Interviewer: The binder covers a patch of strands and neighbouring loops on Proteasome assembly chaperone 3 from Pteriomorphia.

The target's sequence is: MAAPMDAGGVFPIKSKQVAVDLDGEATEVLCCHYEDYDFIIATQLNKMGTMVEVTRDVVLQEMSAARPSYTTRVLLGVDEPLTHVIAKNLLSKLDTTKKVLLSFSLKDNSPKVIQRLSDVIKTVVE

The starting design, a 94-residue minibinder, is: MSRFLRFIDALYEVLRKLFKDSPDPYERRLYREFKKIYDEIIENGLDDEEAVDRMEAFMEYGREHAPPNYRAVLLINEVEDFFDRVYLDDDDDD

Predicted complex (target, then binder):
Amino acid sequence: MAAPMDAGGVFPIKSKQVAVDLDGEATEVLCCHYEDYDFIIATQLNKMGTMVEVTRDVVLQEMSAARPSYTTRVLLGVDEPLTHVIAKNLLSKLDTTKKVLLSFSLKDNSPKVIQRLSDVIKTVVE
Amino acid sequence: MSRFLRFIDALYEVLRKLFKDSPDPYERRLYREFKKIYDEIIENGLDDEEAVDRMEAFMEYGREHAPPNYRAVLLINEVEDFFDRVYLDDDDDD
Repeated sequence: MAAPMDAGGVFPIKSKQVAVDLDGEATEVLCCHYEDYDFIIATQLNKMGTMVEVTRDVVLQEMSAARPSYTTRVLLGVDEPLTHVIAKNLLSKLDTTKKVLLSFSLKDNSPKVIQRLSDVIKTVVE
Repeated sequence: MSRFLRFIDALYEVLRKLFKDSPDPYERRLYREFKKIYDEIIENGLDDEEAVDRMEAFMEYGREHAPPNYRAVLLINEVEDFFDRVYLDDDDDD
């Protein structure tokens, strides 16, 4: 049974894609939903860029009233502390317990842009 | 493990997760073409020149079978960018 296509889909995987202007930079965000994970792209450079696998830490959530903690593993790109910080902040507003495969390539990784992009990501994913 | 081999391993994991069972036949074909190269590298231990030649053919294949879908284009662009960086930025450490 075919479902209606979302704005960014040319195939039957449930997906959503948006284009936004973040401080003058054309930014594309795509989410593809799979059974056991979500794949998210956020790109300003027309390439996949850095890829990070993000897993939620359920044990820390159960033992703490603090916000969820994510474990990150860099699959592609430079594995530096900043890479992990950006990935966690981009996903910080999601409520998902699913694993996320995050692809990002940004010209501007300032805190302001990251916060606005995290809002866009939440809208696209949820 | 060299920077190249780490990239090849990572790319295989990504393609297997995203393209192997894709409903888009172009994505499935990209996975199958890359898997042939991956298997040769792992099983036969291709030297750097042979592996680069295989990856250049893969990128050419990806571009020639246009129009690929959006995320396939982004993947091919990333592979090309990696090879540009490796050739231009690598100081013979591998």

What does that patch offer?

Designer: Its strands carry hydrophobic side chains, including F39, I41, M51 and L76, alongside charged E53 and R73. Its loops supply P12, Y34, Y37, K47 and M48. Binder helices 1 and 4 make most of the contacts. Every structure and outcome here is a computer prediction, with nothing measured in a lab.

Interviewer: The first trial swaps E27Y, L74F and N77R in the binder. What happens?

Designer: It ranks far worse, with no reliable pose. Originally, L74 nestles against target I41, N46 and K47, N77 hydrogen-bonds to the target's N46 backbone, and E27 grazes target F11. Phenylalanine may crowd the site, and arginine may repel target K47, but the effects can't be separated.

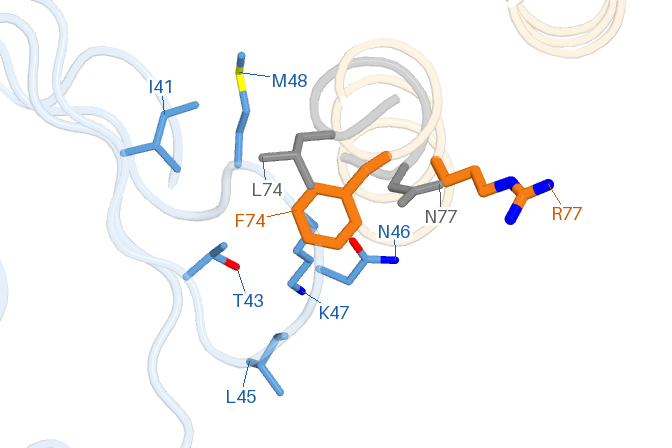
L74F and N77R are overlaid on the earlier pose near target I41, N46 and K47, with old side chains gray, new ones orange and target residues blue. Dashes in these pictures mark polar contacts in a single prediction; the discussion ignores those that don't recur across predictions.

Interviewer: What about R71N with L75Q?

Designer: A large predicted loss, and the binder can't be placed confidently. R71 touches target F11 and hydrogen-bonds to target Y34, while binder L75 rests on target M48. Asparagine has less reach, and glutamine presumably suits methionine less well than leucine does.

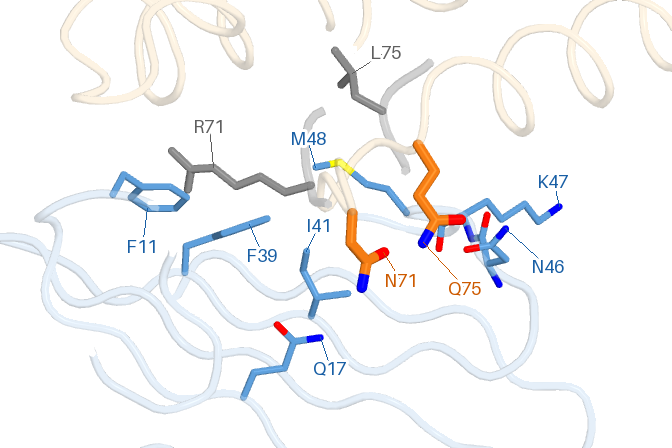
R71N and L75Q are overlaid on the earlier pose near target F11, F39 and M48.

Interviewer: And L18M with D81Q?

Designer: The modelled interaction gets much weaker. L18 sits among target Y34, Y37, F39 and L101. Methionine keeps F39, reaches M48 and bonds to Y37 through a backbone hydrogen bond, but leaves Y34 and L101. At 81, a salt bridge to target K47 becomes a neutral hydrogen bond. Either could be costly.

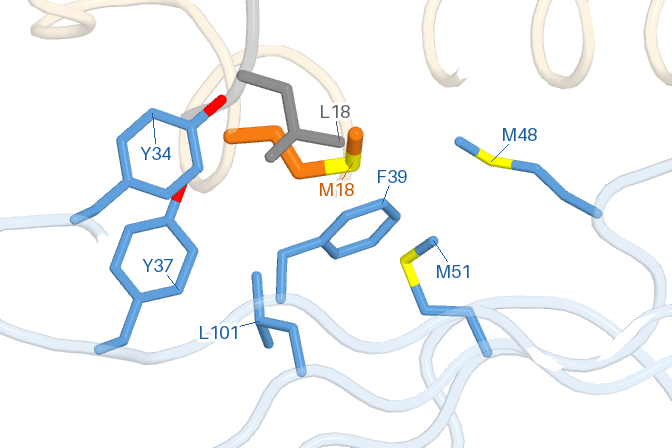
L18M is shown with target Y34, Y37, F39, M48 and L101.

Interviewer: How do D21H and R71W fare?

Designer: They rank better, and this becomes the working design. Tryptophan gives up arginine's contact with target F11, keeps a hydrogen bond to Y34, and lies against L30, Y34, F39, I41 and M48. A broad ring with an NH donor suits that hydrophobic hollow. It is the likelier contributor, since H21 only brushes target E35, though neither swap is tried alone.

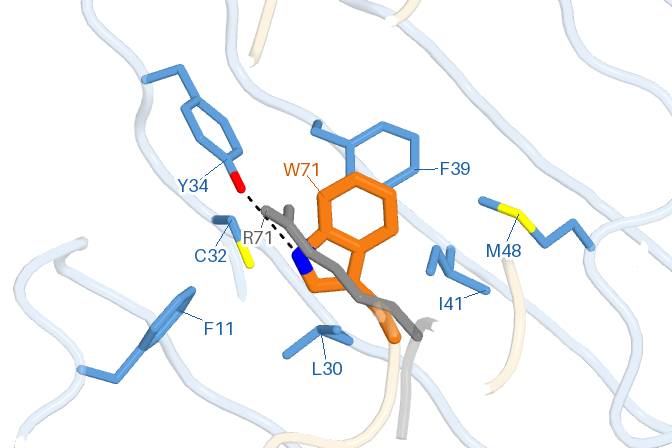
R71W is shown with target L30, Y34, F39, I41 and M48.

Interviewer: What does K17L do?

Designer: It ranks worse. Leucine still touches target Y37, but loses lysine's hydrogen bond to it and the salt bridge with target E53. Those apparently outweigh any relief from removing a positive charge near target R73.

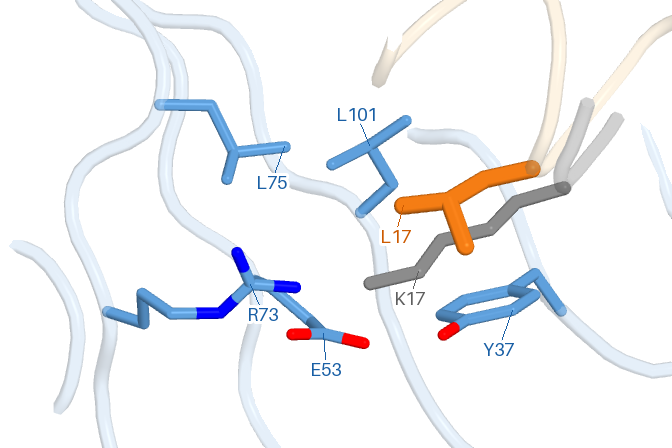
K17L is shown with target Y37, E53 and R73.

Interviewer: And F7L with P23M?

Designer: That pair is predicted to bind more weakly. The smaller leucine hardly reaches target L76, where F7 rests. Methionine abandons proline's contact with target P12 and I13, and binder D24 loses P12 too. Proline's rigidity may help hold that binder loop in place.

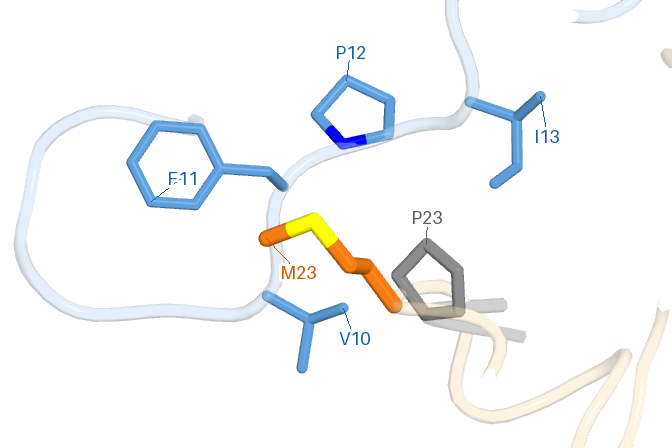
P23M is shown with target F11, P12 and I13.

Interviewer: Where do V14E and K17R lead?

Designer: To a much lower ranking and no dependable pose. Glutamate puts a charge where valine meets target M51, a plausible cause. Arginine keeps the positive charge that pairs with target E53, but its bulk could matter too.

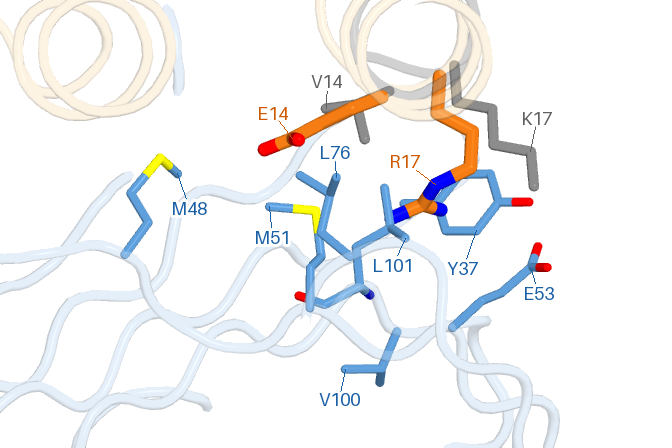
V14E and K17R are overlaid on the earlier pose near target Y37, M51 and E53.

Interviewer: What about W71Y with L75E?

Designer: The predicted loss is large, and the placement becomes uncertain. Tyrosine offers the target's hollow a smaller ring, while glutamate replaces a hydrophobic contact on target M48 with a charge. Tyrosine can't be judged separately here.

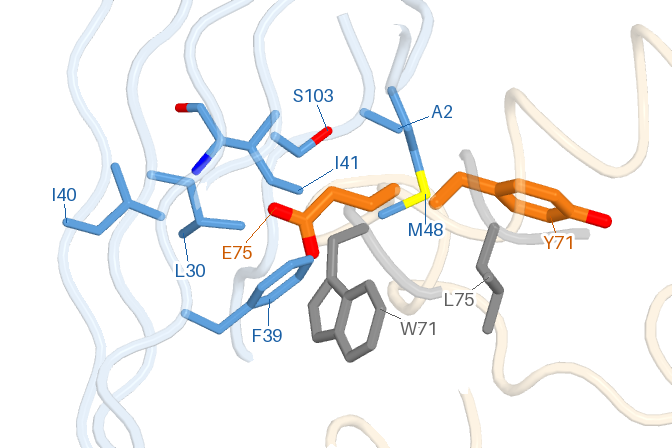
W71Y and L75E are overlaid on the earlier pose near target F39, I41 and M48.

Interviewer: How about A10G, P23S and W71E?

Designer: The modelled interaction gets weaker. Glutamate still hydrogen-bonds to target Y34 and touches C32 and F39, but lacks tryptophan's contacts with L30, I41 and M48. G10 scarcely reaches target L76, and S23 trades target P12 and I13 for F11. The pose survives without tryptophan, hinting that L75E contributes to the previous trial's collapse.

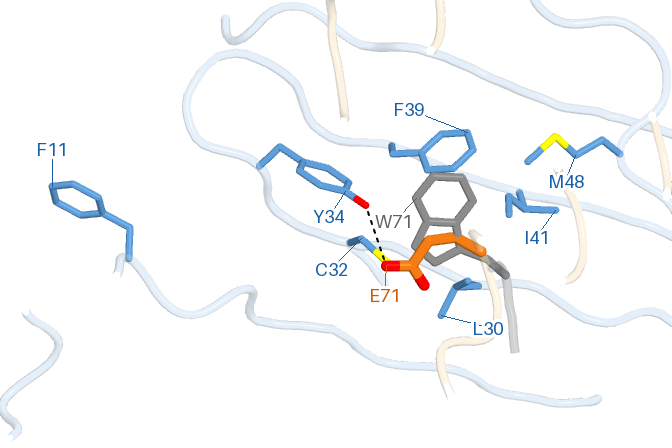
W71E is shown with target L30, C32, Y34, F39, I41 and M48.

Interviewer: What comes of V14I, F19Y and Y61F?

Designer: A predicted gain, so all three join the working design. Isoleucine keeps valine's contact with target M51 and extends to target L75 and L76. Position 19 touches target Y34 either way, and 61 stays off the interface. The extra hydrophobic reach is a reasonable explanation, though the credit belongs to the set.

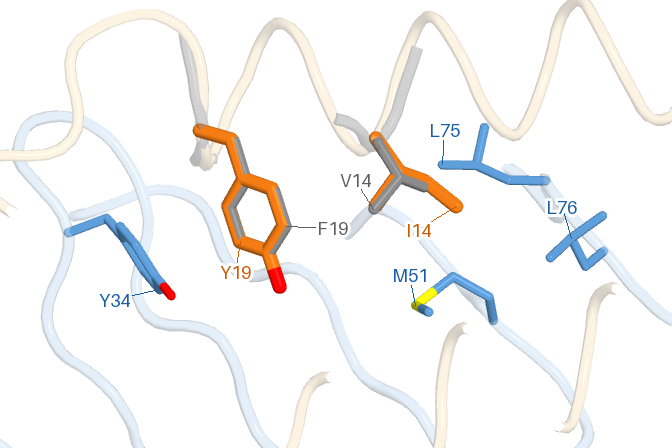
V14I and F19Y are shown with target Y34, M51, L75 and L76.

Interviewer: And V73T with L74E?

Designer: That ranks worse. L74 now lies against target N46 and M48, whereas glutamate only skims M48, probably because a carboxylate is a poor partner for methionine. Binder position 73 makes no lasting target contact with either side chain.

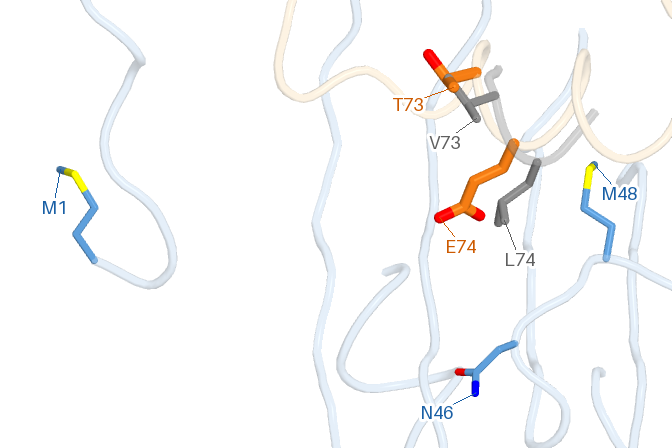
V73T and L74E are shown with target N46 and M48.

Interviewer: What happens with L18Y and L74Q?

Designer: The design is predicted to bind far more weakly, with no trustworthy pose. Tyrosine may be too large for leucine's place among target Y34, F39 and L101, and glutamine puts a polar group beside target M48.

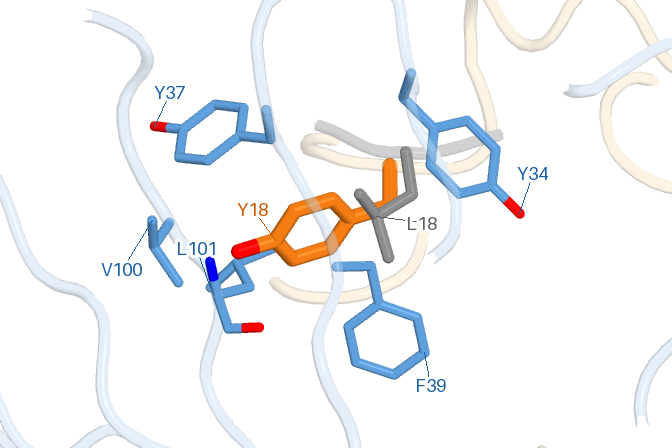
L18Y is overlaid on the earlier pose near target Y34, F39 and L101.

Interviewer: And L18R alone?

Designer: It ranks far worse, again without a reliable pose. Here one swap is enough. The likely reason is that leucine's hydrophobic pocket can't accommodate a long, charged side chain.

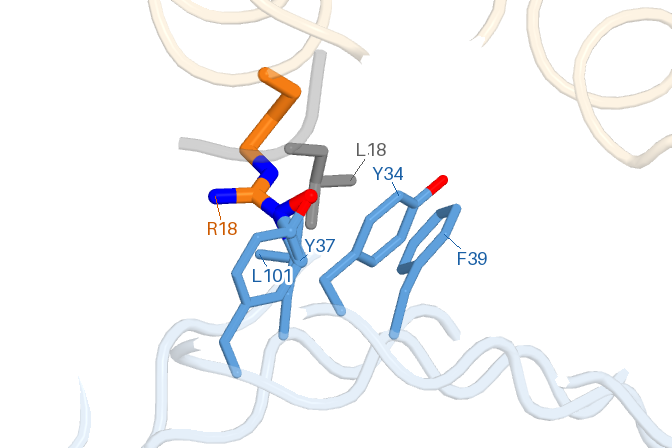
L18R is shown with target Y34, Y37, F39 and L101.

Interviewer: How does K17E with N69S turn out?

Designer: The modelled interaction weakens sharply. Glutamate still touches target Y37, but the salt bridge with target E53 gives way to two negative charges side by side. Position 69 has no steady contact before or after, so the charge reversal is the main suspect, consistent with K17L.

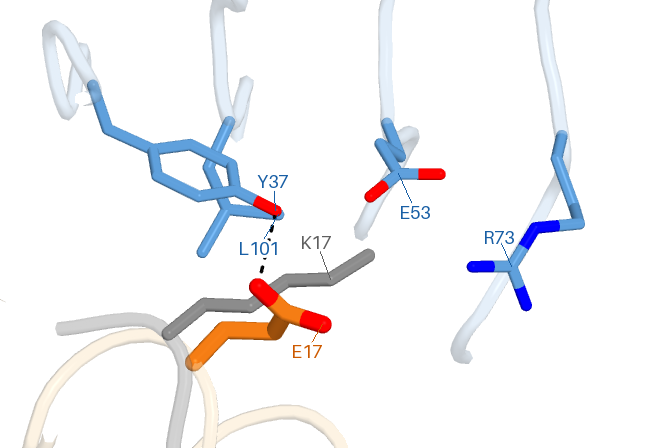
K17E is shown with target Y37, E53 and R73.

Interviewer: What does Y70H do?

Designer: It ranks better and enters the working design. Tyrosine just grazes target M1 and A2, and histidine makes no lasting contact. Elsewhere, L18 regains target Y37, while I14 loses target L75 and E27 loses target F11. These contacts don't explain the gain.

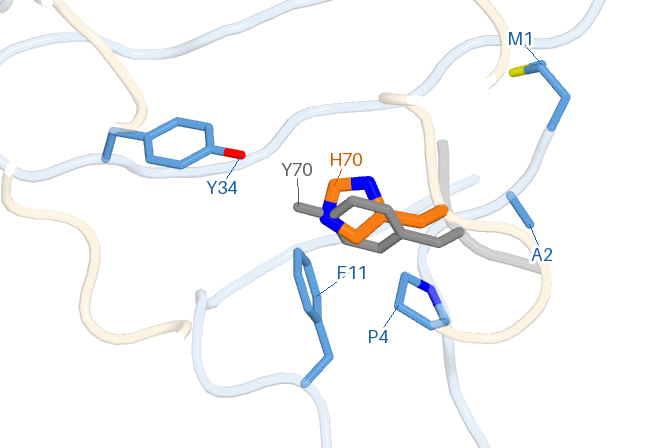
Y70H is shown with target M1, A2, F11 and Y34.

Interviewer: What about L18G with L75D?

Designer: A large predicted loss, with no confident placement. Glycine removes the side chain from the pocket of target Y34, Y37, F39 and L101. Binder L75 by now only brushes target M48, but aspartate brings a charge there. Both residues may also destabilize their helices.

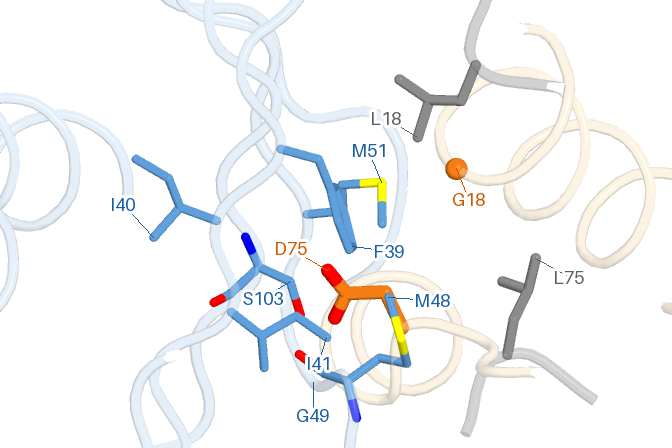
L18G and L75D are overlaid on the earlier pose near target F39, M48 and M51.

Interviewer: And E78I?

Designer: It is predicted to bind much more weakly. E78 hydrogen-bonds to the backbone of target M48 and G49. Isoleucine still touches M48 but can't accept those bonds, which suggests this loop needs a polar partner as well as hydrophobic cover.

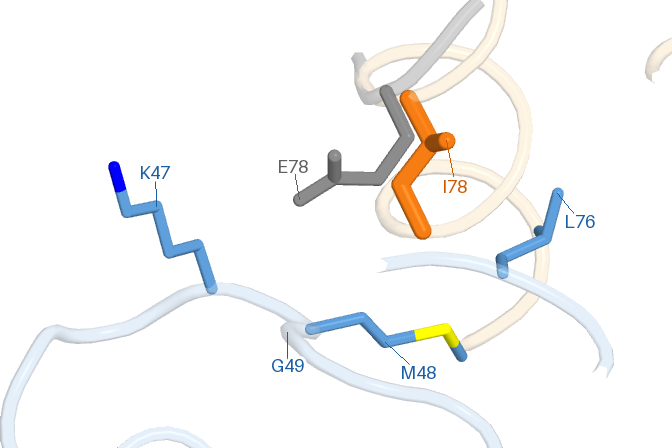
E78I is shown with target K47, M48 and G49.

Interviewer: How do E27A and P67S fare?

Designer: They rank far worse, and the pose shifts. Alanine loses glutamate's hydrogen bond to target Y34, and binder Y19 and W71 lose their contact and hydrogen bond with it, respectively. E27 may organize that cluster, though position 67, off the interface, could affect the binder's shape.

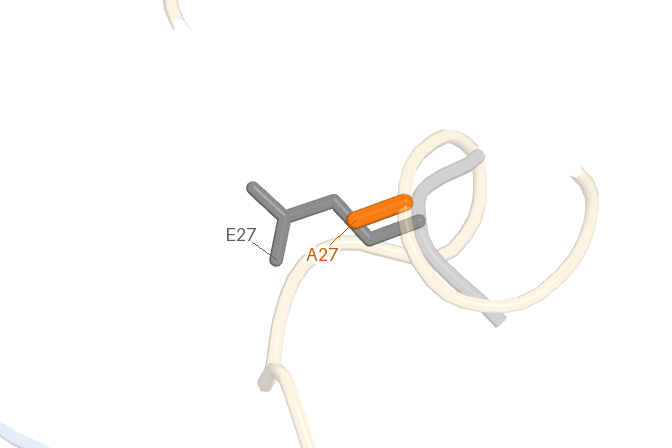
E27A is shown with the old binder overlaid on the new pose and no target residue close enough to draw.

Interviewer: What about P23F with N69D?

Designer: The predicted loss is large. Phenylalanine leaves target P12 and I13 and merely grazes A7, while position 69 stays out of contact. Like methionine and serine, it fails to reproduce proline's fit, although each comes with other swaps.

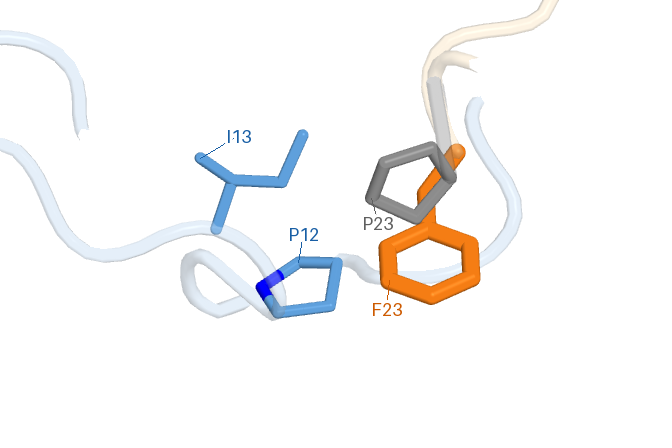
P23F is shown with target P12 and I13.

Interviewer: Which design comes out best overall?

Designer: The working design carrying V14I, F19Y, D21H, Y61F, Y70H and R71W. It ranks far better than the start, with a confidently predicted interface.

Its sequence is: MSRFLRFIDALYEILRKLYKHSPDPYERRLYREFKKIYDEIIENGLDDEEAVDRMEAFMEFGREHAPPNHWAVLLINEVEDFFDRVYLDDDDDD

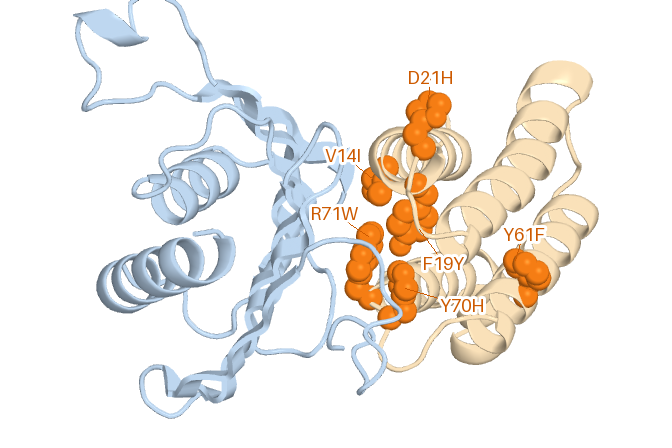
The final complex has the target in pale blue, the binder in pale orange and the side chains changed from the start as orange spheres.

Interviewer: So what does this target want from a binder?

Designer: The predictions favor a hydrophobic centre: tryptophan at binder position 71 against target L30, F39, I41 and M48, and leucine at 18 among target Y34, Y37, F39 and L101. Around it, binder F7, A10 and I14 cover target L76 and M51, L74 rests on target M48, and P23 meets target P12 and I13.

They also favor matched polar partners: K17 for target E53, E27 for target Y34, E78 for the target's M48 and G49 backbone, and D81 for target K47.

They disfavor charge at 18 and a hydrophobic side chain in place of K17 or E78. On evidence from combined swaps, it also seems best to avoid negative charge at 14 or 17, polar residues at 74 or 75, and replacing P23.